Nanobody design against an acyl carrier protein

The target was the acyl carrier protein of Flavilitoribacter nigricans.

Target sequence: MPLGDRYFNHSTMNRPEIAAAVQQIIMDHFKVSSKKFSWNDPLEMLNSDFRILGHLVYLEKLLAQHFGKPIHLIENIGAAHCTASDIVDIIVD

Starting nanobody, numbered sequentially along the chain: QVQLQESGGGLVQAGGSLRLSCAASGTINDDFIVGWYRQAPGKEREFVAAILSRGTRIYADSVKGRFTISRDNAKNTVYLQMNSLKPEDTAVYYCAVFDRSFDSPDEGNYWGQGTQVTVSS

Computed backbone of the complex, before any changes:
């Protein structure tokens, strides 16, 4: 039951699964290598494009598509100092 | 396609005020994020203010309480009211519009040509 499983998986993902998805989305869509990736650096240190709200908004869109719910990074964290760890915290809550 | 044209920049004494305007050639609807950035010589372009697609207004800490972003949908125009200006506000100010309908980070990002704001002591 592909649709049912996909929906159920969105509802029951644990923190390690959420973190892995966040990392993979950032690495794949923003060209961040595994060597450069960091949970605690501001996203702009991983890729300077994150200084531009359009790129953060695109990340919000990707996260919302993956997790099946709205993700509001900019409103909760602000533009300048968001980290990958902050994103996981928002999604878990 | 959205084309943006800023106006209202100029020379002003510290403590003064300016209002920047950004006229858009295409329709700016509620799904677009609109904002202002600035760039001083030798520095990276930095965020100033934005109106998010949900209507929330956000500001950089350095301008909060002094600058106000607004939009007039009937005039297809975005404004930045800048009060209590300081010499460190001196920069080229850019209007930006971000169209969320694109599936690429490189598409749907529209920028104006910039307007110079110079704040003298």
């Amino acid at each position: 039951m592909p649709l049912g499983d996909r929906y159920f998986n969105h509802s029951t993902m644990n923190r390690p699964e959420i973190a892995a998805a966040v990392q993979q989305i950032i690495m794949d869509h923003f060209k961040v290598s595994s060597k450069k990736f960091s949970w605690n650096d501001p996203l702009e240190m991983l890729n300077s494009d994150f200084r531009i709200l359009g790129h953060l908004v695109y990340l919000e869109k990707l996260l919302a598509q993956h997790f099946g719910k709205p993700i509001h990074l900019i409103e909760n964290i602000g533009a300048a100092h968001c980290t990958a760890s902050d994103i996981v915290d928002i999604i878990v809550d | 396609q959205v084309q943006l044209q800023e106006s209202g920049g100029g020379l002003v004494q510290a403590g003064g005020s300016l209002r920047l305007s950004c006229a858009a050639s295409g329709t700016i609807n509620d799904d677009f994020i609109v904002g202002w950035y600035r760039q001083a010589p030798g520095k990276e372009r930095e965020f100033v203010a934005a109106i998010l697609s949900r209507g929330t207004r956000i500001y950089a800490d350095s301008v909060k309480g002094r600058f106000t972003i607004s939009r007039d949908n009937a005039k297809n125009t975005v404004y930045l009211q800048m009060n209590s200006l300081k010499p460190e506000d001196t920069a080229v100010y850019y209007c930006a519009v971000f169209d969320r309908s694109f599936d690429s980070p490189d598409e749907g990002n529209y920028w104006g040509q910039g307007t110079q704001v110079t704040v003298s002591s």

All structures and binding effects described here were computed, not measured.

Step 1. With p.Leu52Phe + p.Ser101Arg, predicted binding came out about equal to that of the starting design, which remained the reference. In CDR2, Phe52 lay against target Ile74 and Glu75 as leucine had. In CDR3, Arg101, like serine, only grazed target Lys61. The larger side chains added no contacts, and the CDR3 backbone lost hydrogen bonds to target His55 and Tyr58.

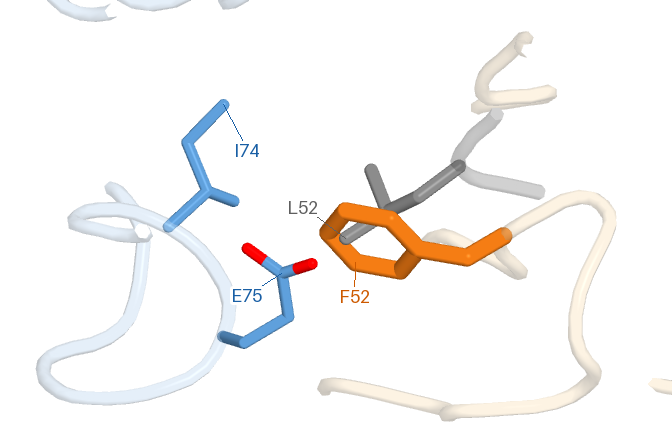
The p.Leu52Phe site with target Ile74 and Glu75, showing the old side chain in gray, the new one in orange and target residues in blue. In every panel, a dashed line is a polar contact in that particular model; the discussion ignores those that don't recur across predictions.

Step 2. After p.Leu52Ile + p.Ser104Gly, the binder was predicted to bind tighter, and this variant became the reference. Ile52 kept the packing on target Ile74 and Glu75, while CDR3 position 104 still only brushed target Tyr58. Other contacts shifted: among the gains, binder Arg100 formed a salt bridge with target Glu75, and binder Asp106 a hydrogen bond to target His55. Glycine may have let the loop settle differently, but neither mutation was tested alone.

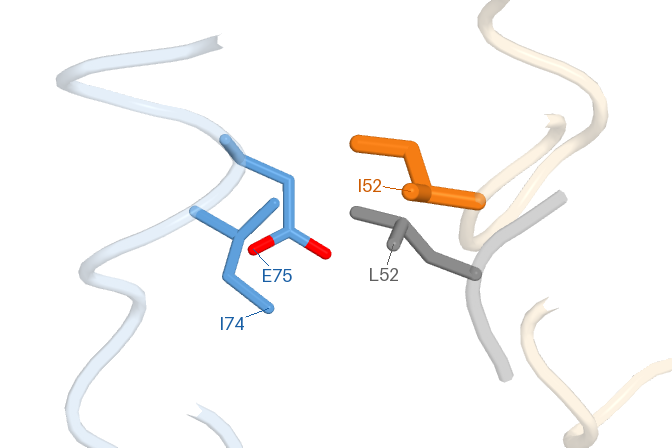
The p.Leu52Ile site with target Ile74 and Glu75.

Step 3. The p.Phe98Gly + p.Ser101Arg variant was predicted to lose much of its affinity, and no reliable complex emerged. In the reference, Phe98 of CDR3 covered target Ile52, Leu53 and Gly54, a nonpolar patch well suited to an aromatic ring. Since Arg101 had been tolerated in step 1, removing the ring was the likelier cause.

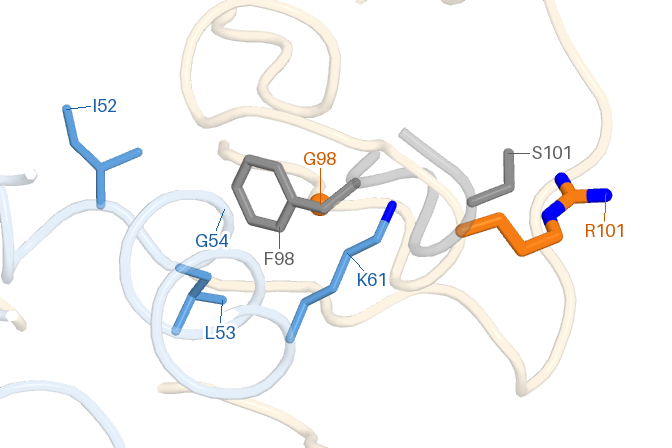
The p.Phe98Gly + p.Ser101Arg sites with target Ile52, Leu53, Gly54 and Lys61.

Step 4. Under p.Arg100Asp + p.Asn109Tyr, the modelled interaction was essentially unaffected, and the reference stood. In CDR3, Asp100 gave up arginine's packing on target Val57 and salt bridge to Glu75, pairing instead with target Lys61. Tyr109 reached further than asparagine, resting on target Ile52 and His55 and hydrogen bonding to the latter. Gains and losses may have cancelled.

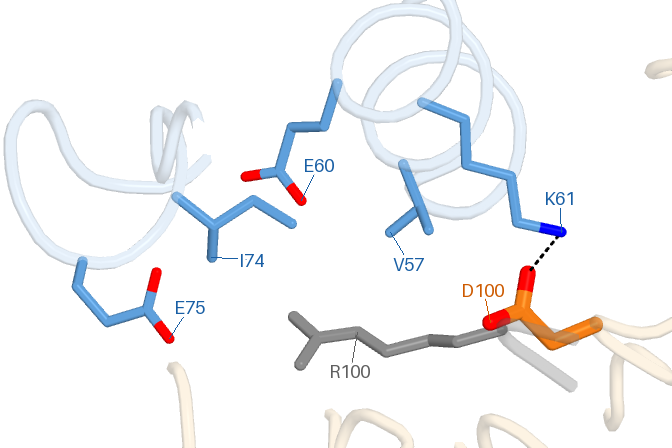
The p.Arg100Asp site with target Val57, Glu60, Lys61, Ile74 and Glu75.

Step 5. The predicted effect of p.Asp106Glu + p.Asn109Gln was that binding became neither stronger nor weaker, so neither mutation was kept. Both CDR3 side chains grew by a methylene group. Glu106 lost aspartate's hydrogen bond to target His55, whereas Gln109 gained one and leaned on target Gly54. The histidine had in effect changed partners, and also lost its bond to the backbone of binder Pro105.

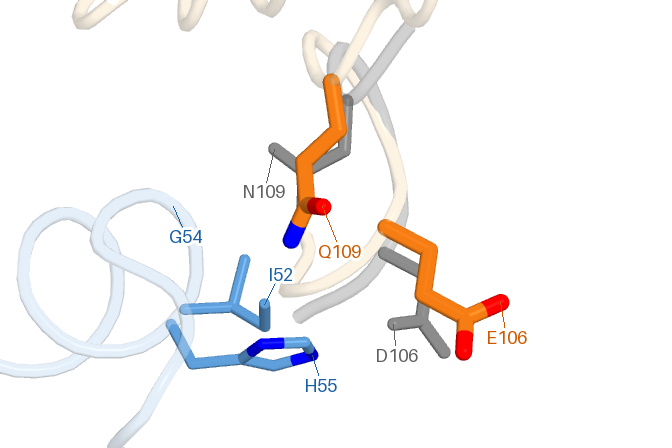
The p.Asp106Glu + p.Asn109Gln sites with target Ile52, Gly54 and His55.

Step 6. With p.Ile33Arg + p.Ile52Leu, predicted binding came out far weaker than for the reference, with no dependable pose. Ile33 of CDR1 had sat at the edge of target Leu53, Val57 and Ile74. Leu52 merely restored the starting residue, so the probable culprit was the long, charged arginine beside that hydrophobic surface.

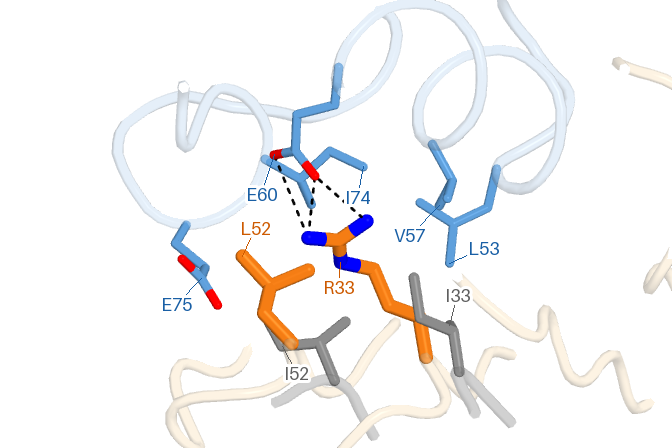
The p.Ile33Arg + p.Ile52Leu sites with target Leu53, Val57, Glu60, Ile74 and Glu75.

Step 7. After p.Arg100Lys + p.Gly104His, the binder was expected to bind more loosely, and the pair was dropped. Lys100 retained the packing on target Val57 and the backbone bond to Lys61, but not the salt bridge to Glu75. His104 hardly met target Tyr58, and binder Pro105 and Asp106 lost their hydrogen bonds to target His55. Step 4 had lost the same salt bridge at no net cost, so replacing the flexible glycine may have contributed.

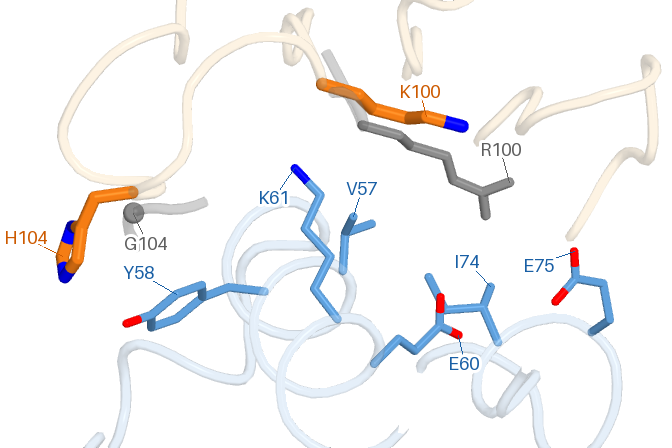
The p.Arg100Lys + p.Gly104His sites with target Val57, Tyr58, Glu60, Lys61, Ile74 and Glu75.

Step 8. The p.Asp103Glu + p.Pro105Leu variant was predicted to keep the affinity of the reference and did not replace it. In CDR3, Glu103 lost aspartate's salt bridge to target Lys61. Leu105 only skimmed target Tyr58 and Gln65, where proline had packed on Tyr58 and bonded to His55 through its backbone. Binder Asp99 took over a backbone bond to target Lys61 from Arg100, but the contacts did not explain why the losses cost so little.

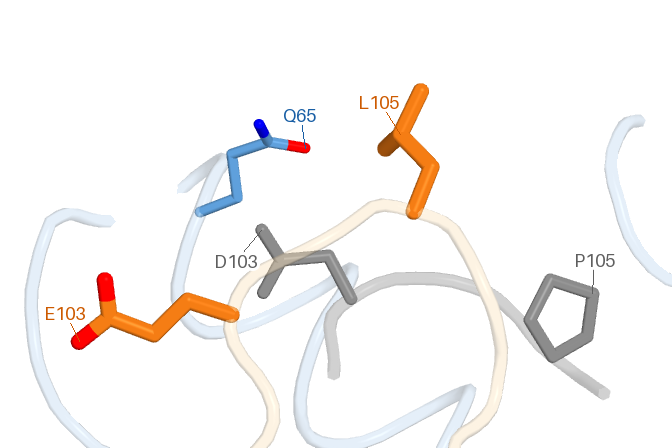
The p.Asp103Glu + p.Pro105Leu sites with target Gln65, with the previous binder laid onto the new pose.

Step 9. Under p.Ser53Tyr, the computed interaction was about the same, and serine stayed. This CDR2 serine had hydrogen bonded to target Glu75. Tyrosine instead lay against target His72 and Glu75 and bonded to Glu60. Binder Arg100 lost its salt bridge to target Glu75 and binder Ile58 its contact with target Gly78, perhaps offsetting the added packing.

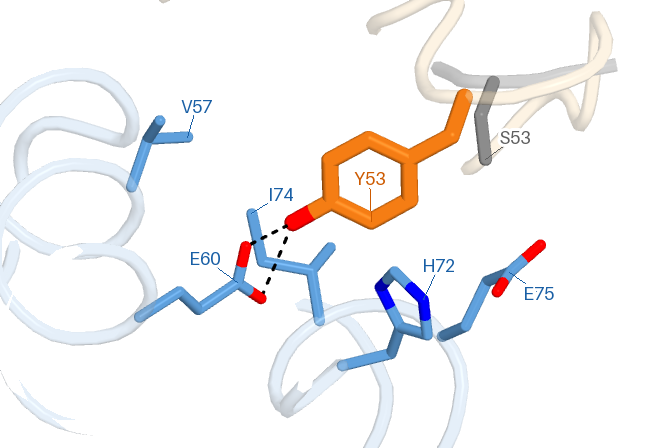
The p.Ser53Tyr site with target Val57, Glu60, His72, Ile74 and Glu75.

Step 10. The predicted effect of p.Asp106Leu + p.Asn109Pro was much weaker binding, and the binder could not be placed with confidence. Both original residues were polar and lay near target His55, to which Asp106 had hydrogen bonded. Leucine could not supply that bond, and proline may have distorted the base of CDR3. Their effects were not separated.

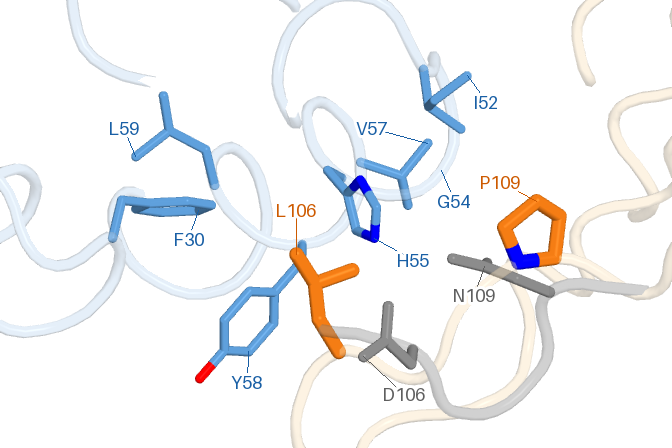
The p.Asp106Leu + p.Asn109Pro variant laid onto the earlier pose, with target Phe30, Ile52, Gly54, His55, Val57, Tyr58 and Leu59.

Step 11. With p.Phe98Met + p.Gly104Ala, predicted binding came out weaker than for the reference, which was retained. Met98 touched target Gly54 but no longer covered Ile52 and Leu53, suggesting that a flexible chain was a poor substitute for the flat ring. Ala104 stayed at the fringe of target Tyr58, although it could have restricted the loop.

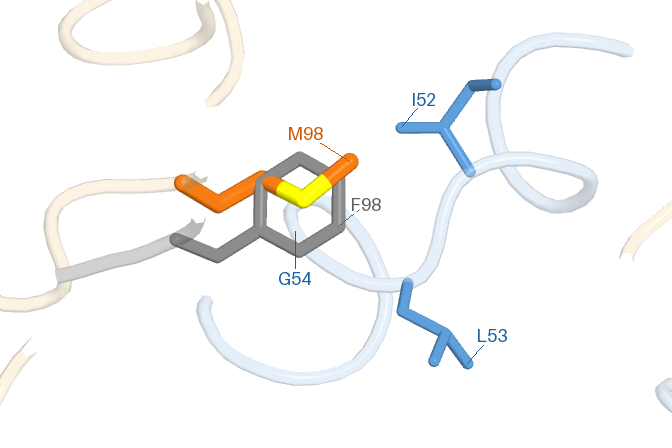
The p.Phe98Met site with target Ile52, Leu53 and Gly54.

Step 12. After p.Phe98Leu + p.Phe102His, the binder was predicted to bind more loosely, and neither mutation was kept. Leu98 packed against target Gly54 and Val57, again leaving Ile52 and Leu53. In CDR3, His102 made a backbone bond to target Lys61, which phenylalanine had only grazed, but binder Pro105 and Asp106 lost their bonds to target His55. Together with steps 3 and 11, this pointed to a need for the ring at position 98, though each test included another mutation.

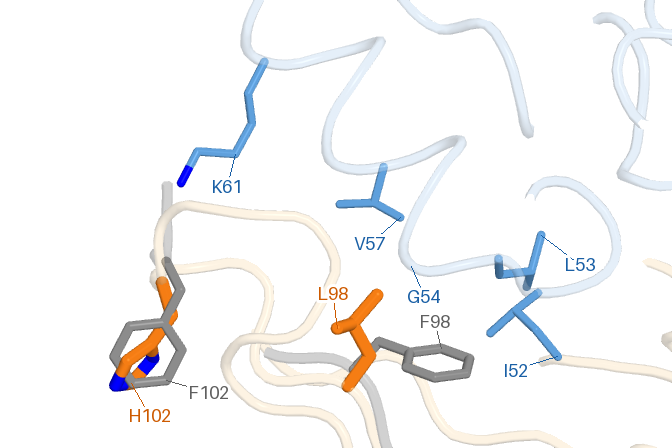
The p.Phe98Leu + p.Phe102His sites with target Ile52, Leu53, Gly54, Val57 and Lys61.

Step 13. The p.Ser101Trp + p.Asn109Lys variant was predicted to lose affinity sharply and gave no trustworthy pose. Ser101 had made only slight contact with target Lys61, and Asn109 with target Gly54 and His55. Large residues had been tolerated at both positions, so size alone was an unlikely explanation. Tryptophan's shape or lysine's charge near target His55 might have been responsible.

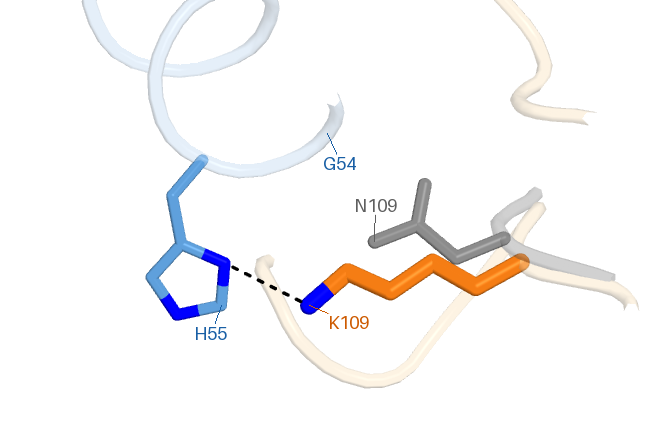
The p.Asn109Lys site with target Gly54 and His55.

Step 14. Under p.Phe102Ala, the modelled interaction was favoured, and the variant became the reference. The phenylalanine had scarcely touched the target. With alanine, the backbones of binder residues 101 and 102 both hydrogen bonded to target Lys61, replacing the bond from Arg100, and binder Pro105 packed on target His55. Removing a bulky, little-used ring probably let CDR3 fit more closely around the lysine.

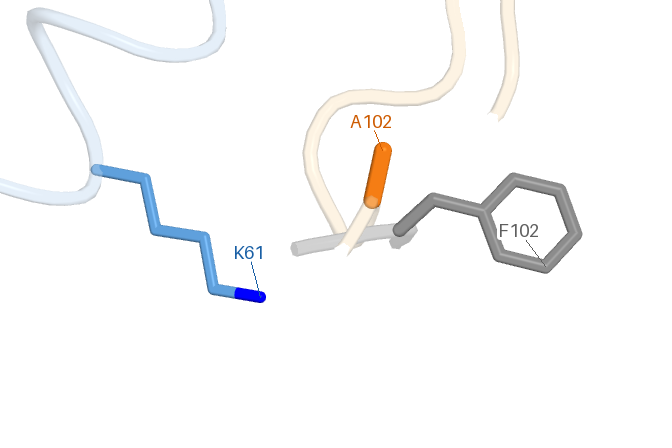
The p.Phe102Ala site with target Lys61.

Step 15. The predicted effect of p.Ile52Leu + p.Asp106Thr was stronger binding, and both were carried into the reference. Leu52 met target Ile74 and Glu75 just as isoleucine had. Thr106 gave up the hydrogen bond to target His55, and binder Arg100 lost a salt bridge to target Glu60. The contacts did not account for the improvement.

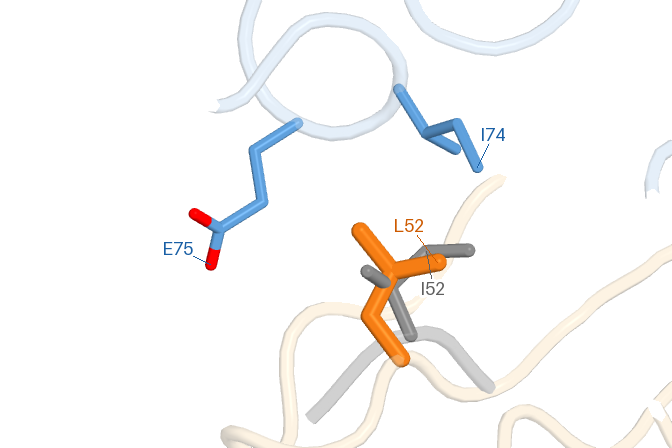
The p.Ile52Leu site with target Ile74 and Glu75.

Step 16. With p.Leu52Ile + p.Ser101Tyr, predicted binding came out about equal to that of the reference, which stayed. Packing on target Ile74 and Glu75 was unchanged, and Tyr101 kept serine's backbone bond to target Lys61, which needs no particular side chain. Leucine and isoleucine looked interchangeable at position 52, hinting that Thr106 had mattered more in step 15.

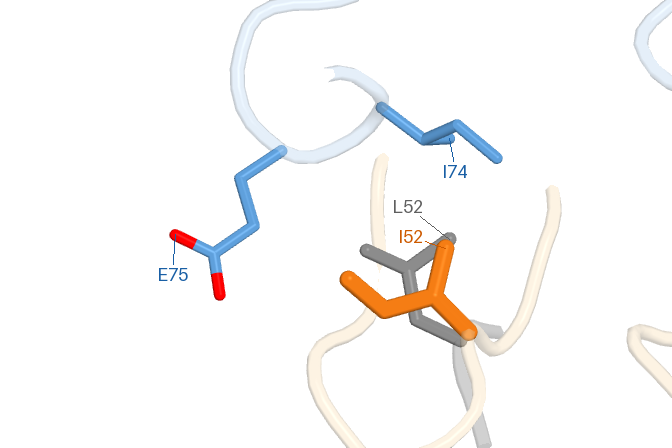
The p.Leu52Ile site with target Ile74 and Glu75.

Step 17. After p.Thr56Asn + p.Ala102Met, the binder was expected to bind far more loosely, and the pair was discarded. In CDR2, Asn56 remained as marginal to target Glu75 as threonine. Met102 kept the backbone bond to target Lys61, but binder Asp103 exchanged its salt bridge with that lysine for a hydrogen bond to target Tyr58. Renewed bulk at position 102 was a plausible cause, though the small contact changes did not explain so large a drop.

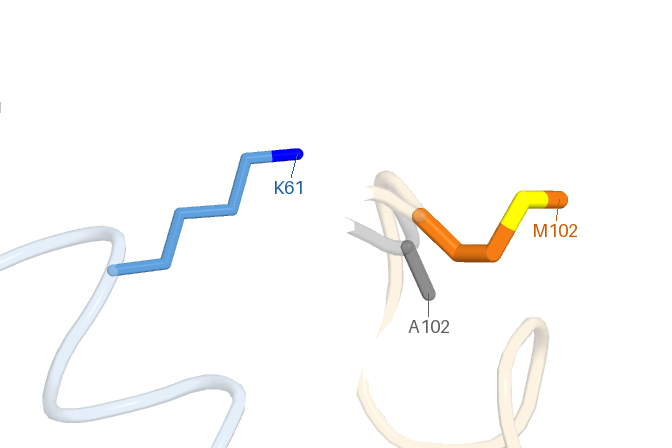
The p.Ala102Met site with target Lys61.

Step 18. The p.Val34Pro + p.Thr56Lys variant was predicted to gain affinity and became the reference. Neither valine nor proline at CDR1 position 34 made a lasting target contact, and Lys56, like threonine, only brushed target Glu75. Proline may have stiffened the binder, or lysine may have been drawn to the glutamate at a distance, but no new contact confirmed either idea.

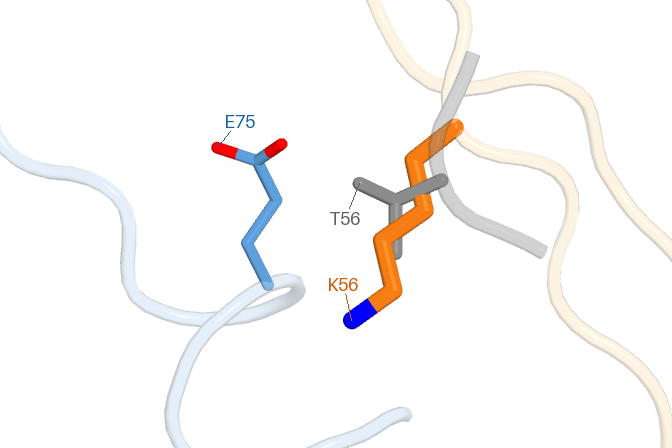
The p.Thr56Lys site with target Glu75.

The step 18 design was the best overall, with a confidently modelled interface and far stronger predicted binding than the start. It carried p.Val34Pro + p.Thr56Lys + p.Phe102Ala + p.Ser104Gly + p.Asp106Thr.

Final sequence: QVQLQESGGGLVQAGGSLRLSCAASGTINDDFIPGWYRQAPGKEREFVAAILSRGKRIYADSVKGRFTISRDNAKNTVYLQMNSLKPEDTAVYYCAVFDRSADGPTEGNYWGQGTQVTVSS

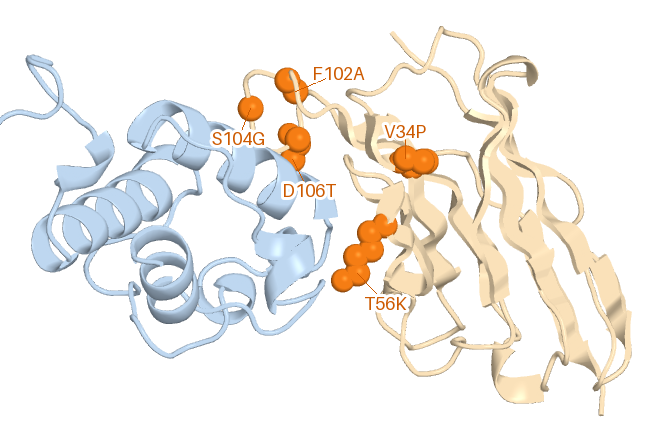
The final complex, with the target in pale blue, the binder in pale orange and side chains that differ from the start as orange spheres.

The predictions favoured covering target Ile52, Leu53 and Gly54 with aromatic side chains: Phe98 of CDR3, supported by framework Tyr37, Phe47 and Trp111, which were never varied. Target Ile74 and Glu75 suited a hydrophobic residue at binder position 52, either leucine or isoleucine. Around this core, binder Glu44 paired with target Arg51, binder Arg54 with target Glu75, and binder Asp103 with target Lys61. Binder Arg100 rested on target Val57, and binder Pro105 on target Phe30, His55 and Tyr58, although variants replacing Arg100, Asp103 or Pro105 could break even.

In CDR3, the predictions favoured small residues: alanine at 102, with the backbone there and at 101 bonding to target Lys61, and probably glycine at 104 and threonine at 106. Pro34 and Lys56 were favoured as a pair. The predictions argued against replacing Phe98, placing arginine at binder position 33 or restoring bulk at 102, and against combining Leu106 with Pro109 or Trp101 with Lys109. Most of these cautions rested on paired mutations and are less certain for any single residue.